The starting design, a 63-residue minibinder, lay against the glycine cleavage system H protein with two helices and a short strand. Nothing was measured in a laboratory: every structure and outcome here was computed.

Target sequence: MTSVRYTKDHEYVRVEGDVAVVGISDYAQQQLGDVVFVELPEIGKVVTKGGEAAVVESVKAASEVYAPLSGEVVEVNSELEGAPGLVNEAPEGKGWFMKLKLSNPAELDELLNEHAYKDFLDTLA

Starting design: QPRPLIVFFEDADEGDEELYRLYQEWQRLINLYLANRGSPEAREIRRRVRAQREAIKAYLRAQ

This is the structural model for those sequences.
């Protein structure tokens, strides 16, 4: 597995081949509580880094999921429709949200690596 | 950079009565959805949750 990168809004990116797998971090799902449902984008949607890409609704909170990178949505995790709790159980595994075909790979350099993300989380404590 | 919209019950205090009322309705709808999960009504309740979330989002942007 190549590096996982994070935003300060708690989205993650894992590059797998020619696509980026996007979801929310373990910290984010802990803050949200039990996920009730998600709203995933349509296949083919073009997103811009920082633009709205998905919505997560939990028992206590609603959150926008912002695109961590610019690209086109080529896949969404249809399992989340029937099993939104996967976001809680395995946020950075089976709980992934979407896959992006990147339009600007250089944007990866703007994201936090794992070490920097852990340091960022420590500032929130 | 856009910020996620996160509305927690404890954050919608009595100082902003309209936000509190909007959040209470959103919470009511989430609970209604959970009580009706798997039934024919669930899809419509989910649409109402979405509409309520958009109402809260619009209110916060107007502040």

The binder's strand region paired with the backbone of target Ala62 and Ser63. Its first helix brought Trp26 against target Lys60, Ala61 and Ala62, and Tyr33 against target Val36 and Phe37, while its second helix formed salt bridges to several target glutamates. Each step altered the parent sequence, the best design up to that point. Residues below belong to the binder unless assigned to the target.

The first step combined R3M, P4F and R46L. Arg3 and Pro4 had touched target Tyr66, while Arg46 had rested on target Phe37 and bridged to target Glu81. With these replacements, predicted affinity fell. No reliable pose emerged, so the loss of Arg46's polar links was only one possible cause.

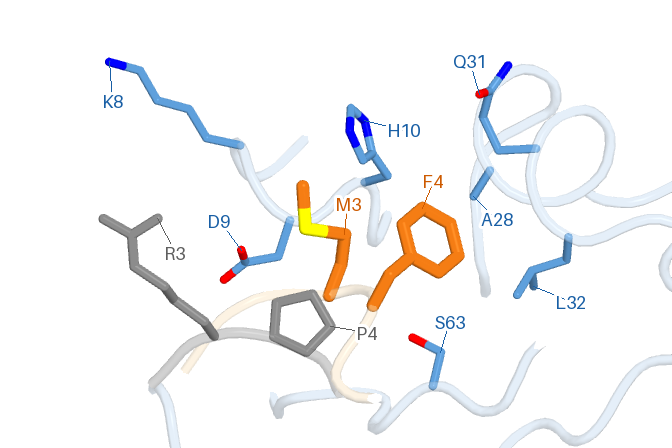
R3M and P4F near target Asp9, His10 and Ser63, overlaid on the earlier pose, with old side chains gray, new ones orange and target residues blue. Here and below, any dashes link polar atoms that lie close in one sampled model; the text goes by what most predictions agree on, which may be fewer bonds.

F8Y, I30A and V49F came next. Phe8 had lain on target Ala61, Val49 on target Phe37, and Ile30 had grazed the target between them. When these were applied, modelled binding weakened sharply. The binder could not be placed with confidence; changing three hydrophobic shapes at once may have spoiled the fit.

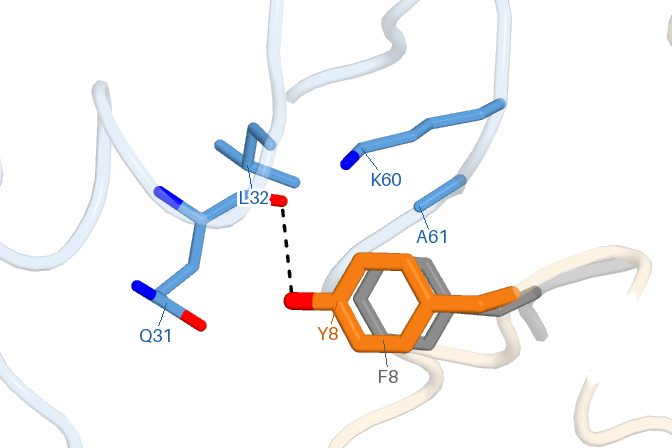
F8Y beside target Gln31, Lys60 and Ala61.

F8L alone exchanged the ring on target Ala61 for a branched aliphatic side chain. The variant's predicted binding paralleled that of the parent sequence. Leu8 only brushed target Lys60, suggesting that the ring had contributed little.

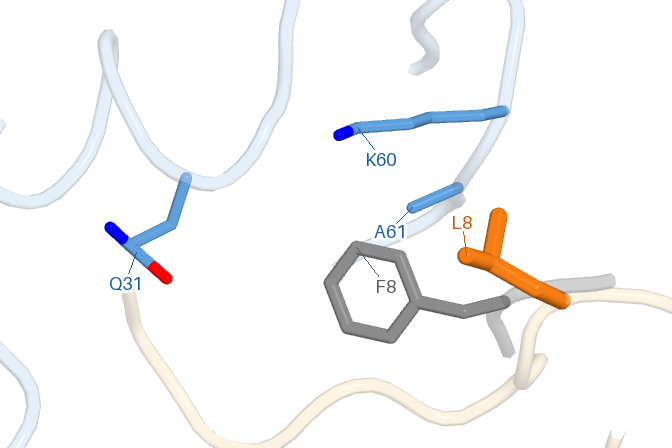
F8L beside target Lys60 and Ala61.

F8L was then paired with K57W, replacing a lysine that had bridged to target Glu52 and Glu64. Predicted affinity rose, and both replacements were kept. Leu8 met target Lys60, and Trp57 spread across target Val55, Ala62, Ser63 and Glu64. Since F8L alone had been neutral, the tryptophan probably supplied the gain, its broad ring covering a surface worth more than exposed salt bridges.

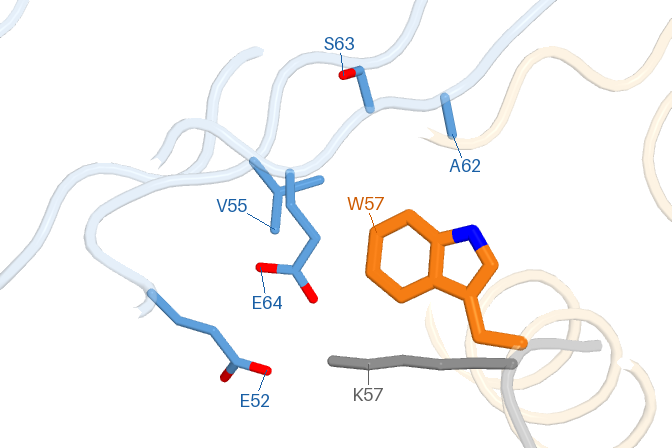
K57W with target Glu52, Val55, Ala62, Ser63 and Glu64.

I30T and R53L altered a lightly engaged isoleucine and an arginine bridging target Glu39 and Glu57. When they were applied, computed binding weakened. Leu53 still lay against the target but could not pair with its carboxylates, a plausible cost. Thr30 merely skimmed target Val36, and Trp26 lost its hold on target Glu57.

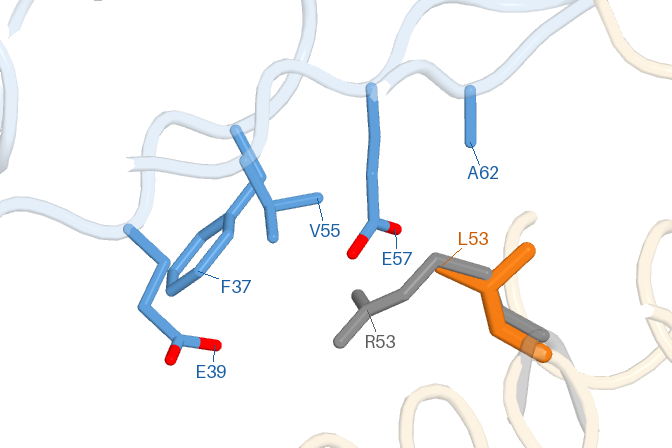
R53L among target Glu39, Val55 and Glu57.

The next step made I30M, L34V and R46H. Ile30 had made glancing contacts, Leu34 had touched target Val36, and Arg46 had lain on target Phe37. This variant was predicted to outperform the parent sequence and replaced it. Met30 settled against target Val36 and Glu57, Val34 kept the Val36 contact, and His46 stayed on target Phe37 while hydrogen bonding to target Glu57. Methionine's reach and histidine's polar ring may both have helped, though neither was isolated.

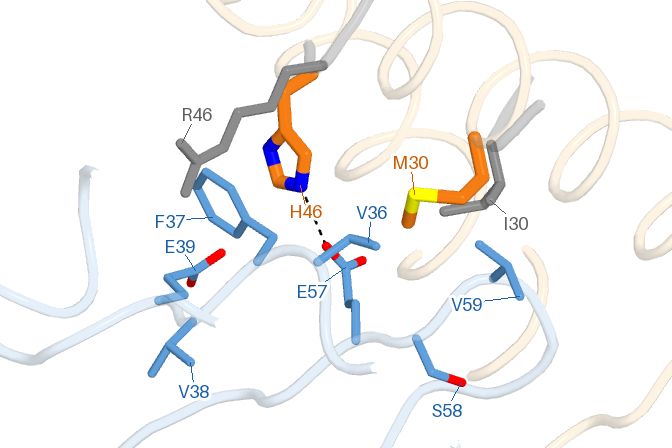
I30M and R46H near target Val36, Phe37 and Glu57.

Y33Q and R37K replaced the tyrosine on target Phe37 and an arginine at the fringe of target Val36 and Pro84. With them, predicted affinity dropped steeply. No dependable pose remained, but removing an aromatic partner of Phe37 seemed a likelier cause than exchanging two basic residues.

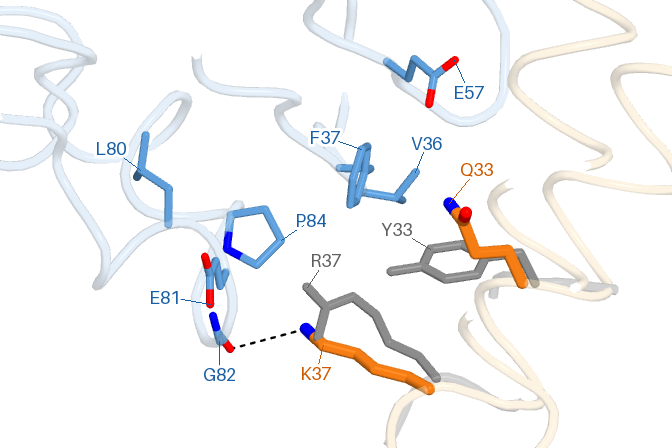
Y33Q and R37K near target Val36, Phe37 and Pro84.

N31L and Y33F changed an asparagine with no lasting contact and that same tyrosine. When they were applied, modelled binding persisted essentially unchanged, and neither was retained. Phe33 stayed on target Phe37, suggesting that the hydroxyl was dispensable. Leu31 reached target Val59, a gain perhaps offset by polar contacts lost elsewhere.

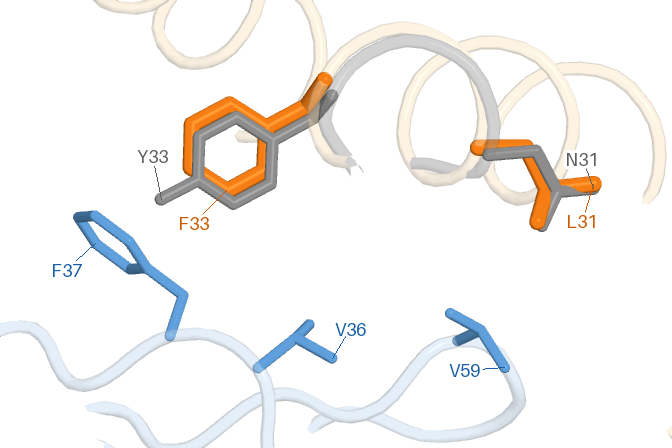
N31L and Y33F with target Val36, Phe37 and Val59.

Y33I, R50Y and W57Y then altered the contact with target Phe37, a salt bridge to target Glu39, and the cover over target Val55. The variant's predicted binding fell far short of the parent sequence's. Its pose was uncertain, and any of the three disturbed contacts could have been responsible.

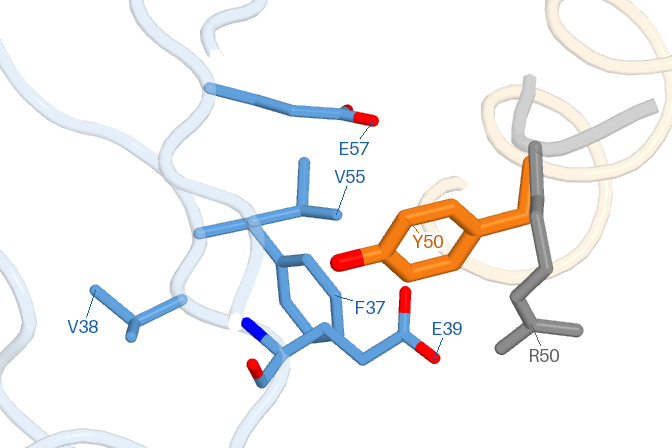
R50Y near target Phe37, Glu39 and Glu57.

M30I, Y33E and R37M replaced the methionine on target Val36 and Glu57, the tyrosine on target Phe37, and the peripheral arginine. With these, computed affinity fell heavily. Ile30 shifted to target Val59, and Met37 made little contact. Glu33 gave up the aromatic packing and sat near target Glu57, where like charges probably repelled.

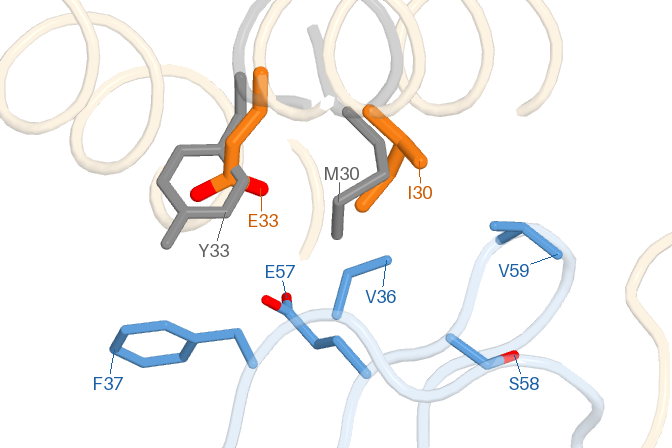
M30I and Y33E near target Phe37, Glu57 and Val59.

F9T, N31L and V49A involved two residues without persistent contacts and a valine just grazing target Glu57. When they were applied, predicted binding strengthened, and all three were carried forward. Leu31 met target Val59, Gln27 hydrogen bonded to that residue's backbone, and Trp26 regained target Ala62. Thr9 and Ala49 made no regular contact. Because N31L had earlier appeared in a neutral variant, it could not take sole credit; the smaller side chains may have helped the binder settle.

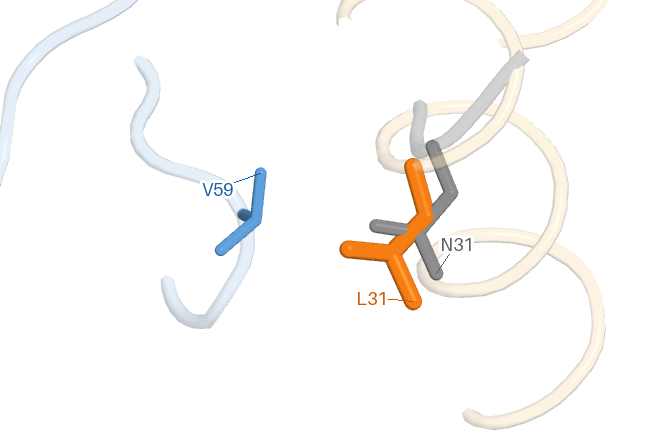
N31L beside target Val59.

L5V, I6P and W57F changed a leucine on target Ser63, an isoleucine skimming target Ala62, and the broadly engaged tryptophan. The variant's modelled binding roughly matched that of the parent sequence, which stood. Val5 and Pro6 touched only lightly, and Phe57 retained only target Glu64. A smaller ring was apparently tolerable here, perhaps helped by Trp26 recovering its hydrogen bond to target Glu57.

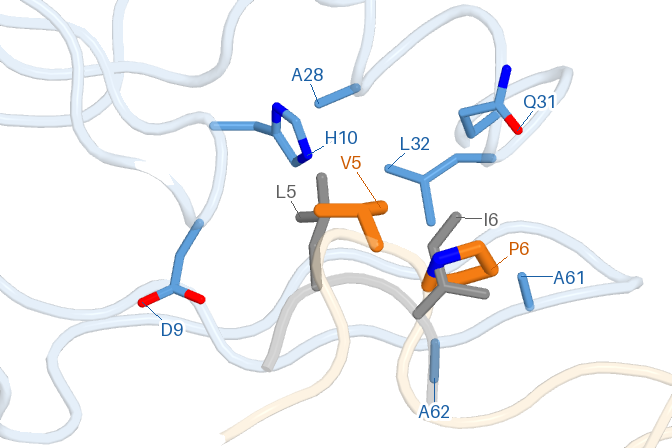
L5V and I6P near target Asp9, Ala61 and Ala62.

V7P replaced a strand residue with no consistent target contact. Predicted affinity stayed about where it was, and the proline was not kept. Pro7 just reached target Lys60, apparently adding little.

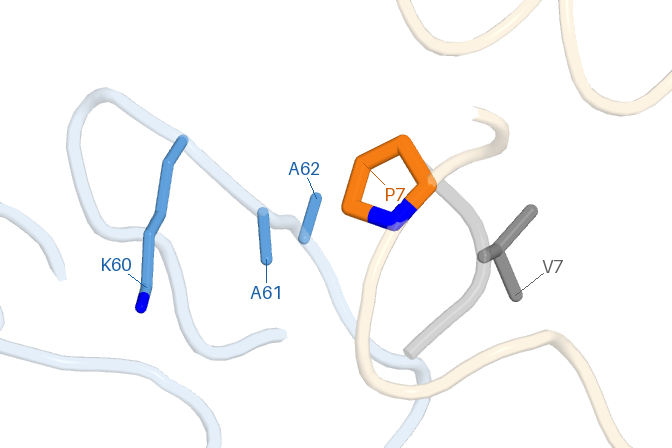
V7P near target Lys60, Ala61 and Ala62, with the old binder overlaid on the new pose.

E10K, R37S and H46T followed. Glu10 had been uninvolved, Arg37 had hydrogen bonded to the backbone of target Val36, and His46 had engaged target Phe37 and Glu57. When these were applied, computed binding weakened greatly. Lys10 and Ser37 found no partner, and Thr46 kept only target Phe37. The shorter side chains at 37 and 46 gave up their hydrogen bonds, which may explain the decline.

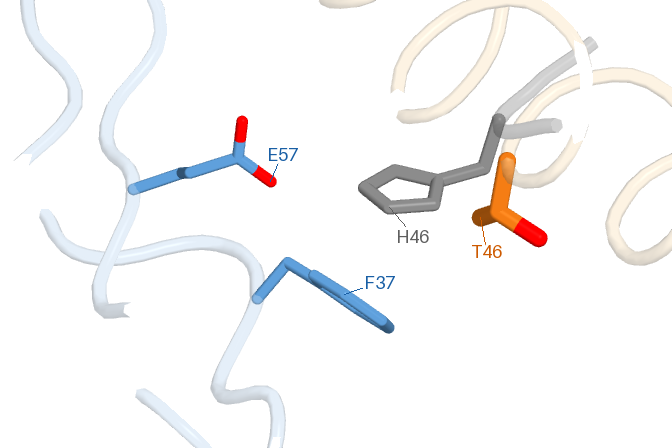
H46T with target Phe37 and Glu57.

I56A trimmed a second-helix residue that had no steady partner on the target. The variant was predicted to outperform the parent sequence and took its place. Ala56 had no partner either, but Arg3 now lay against target Glu52, and Pro4 and Leu5 engaged target Tyr66. The effect was presumably indirect, perhaps a repacking that repositioned the binder's N-terminal segment.

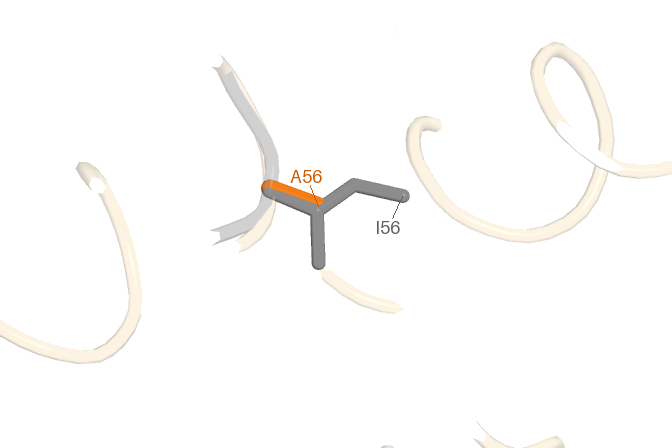
I56A, with no target residue close enough to be drawn.

W26Y, M30I and H46R altered the tryptophan spanning target Val59 to Ala62, the methionine on target Glu57 and Val59, and the histidine on target Phe37 and Glu57. With them, predicted affinity fell markedly. Tyr26 hydrogen bonded to target Glu57 but covered only target Ala62, and Ile30 moved to target Val36. Arg46 bridged to target Glu39 and Glu57, yet this apparently could not repay the lost packing.

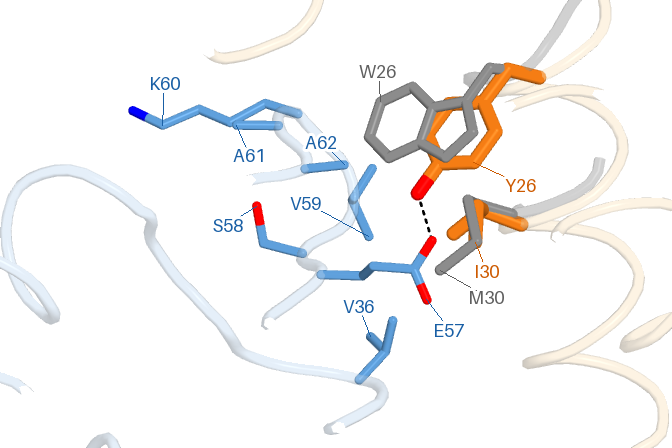
W26Y and M30I along target Val36 and Glu57 to Ala62.

M30R, E44A and W57K replaced that methionine, a glutamate outside the interface, and the tryptophan over target Val55. When they were applied, modelled binding weakened severely. No trustworthy pose was found. Putting charges at two packing positions was the likely fault, even on this acidic target.

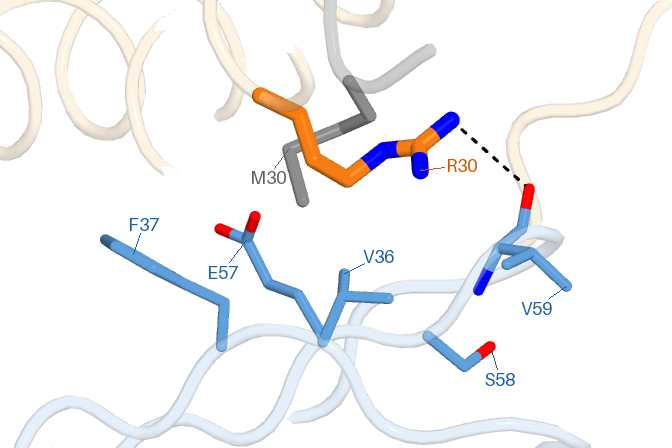
M30R near target Val36, Glu57 and Val59.

W26I and W57N exchanged both interface tryptophans, which had together covered target Val55 and Val59 to Glu64. The variant's predicted binding lagged far behind that of the parent sequence. The pose was again unresolved, plausibly because neither smaller side chain could cover what an indole ring had.

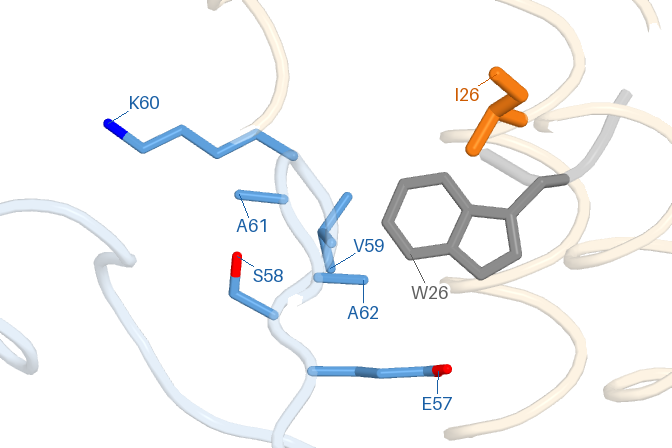
W26I beside target Glu57 to Ala62.

L5V, R50K and R53E changed a leucine on target Asp9 and Tyr66, an arginine paired with target Glu39, and another paired with target Glu39 and Glu57. With these, computed affinity fell sharply. Lys50 preserved its salt bridge and Val5 made only slight contact, while Glu53 faced the like charge of target Glu57. The charge reversal was the probable cause, and Leu8's backbone pairing with target Ala62 was also lost.

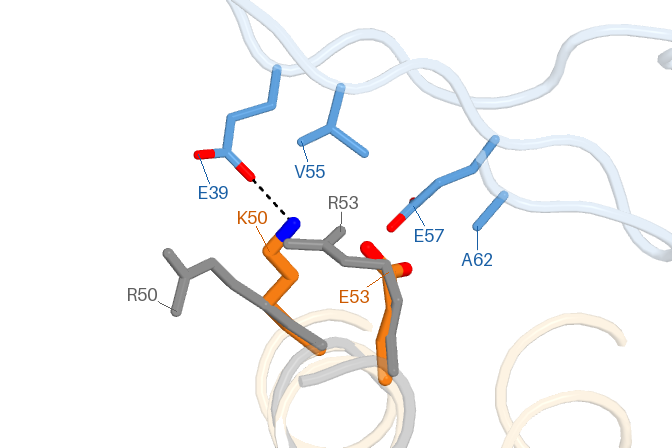
R50K and R53E among target Glu39, Val55 and Glu57.

The best design overall was the one produced by I56A, carrying F8L, F9T, I30M, N31L, L34V, R46H, V49A, I56A and K57W. It had a confidently modelled interface and was predicted to bind far better than the starting design.

Final design: QPRPLIVLTEDADEGDEELYRLYQEWQRLMLLYVANRGSPEAREIHRRARAQREAAWAYLRAQ

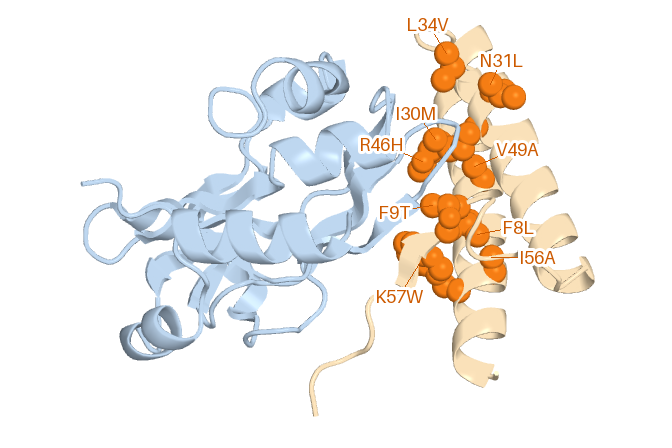
The final complex, with the target pale blue, the binder pale orange and side chains that differ from the start as orange spheres.

The predictions favored broad hydrophobic packing supported by well-placed positive charges, although most replacements were tested only in combination. Tryptophan at 26 covered target Val59 to Ala62, and a large aromatic at 57, with tryptophan covering the most, lay over target Val55 and Ala62 to Glu64. Tyrosine or phenylalanine at 33 suited target Phe37, while Met30, Leu31 and Val34 supplied nonpolar contact with target Val59 and Val36. Histidine at 46 served target Phe37 and Glu57 together. Arginines at 50 and 53 complemented target Glu39 and Glu57, and those at 3 and 61 met target Glu52 and Glu64. The N-terminal segment added backbone hydrogen bonds to target Ala62 and Tyr66, apparently aided by a small residue at 56. The predictions disfavored acidic side chains near target Glu57, loss of the ring at 33 or the charge at 53, smaller residues at 26, and charged residues in place of the packing at 30 and 57.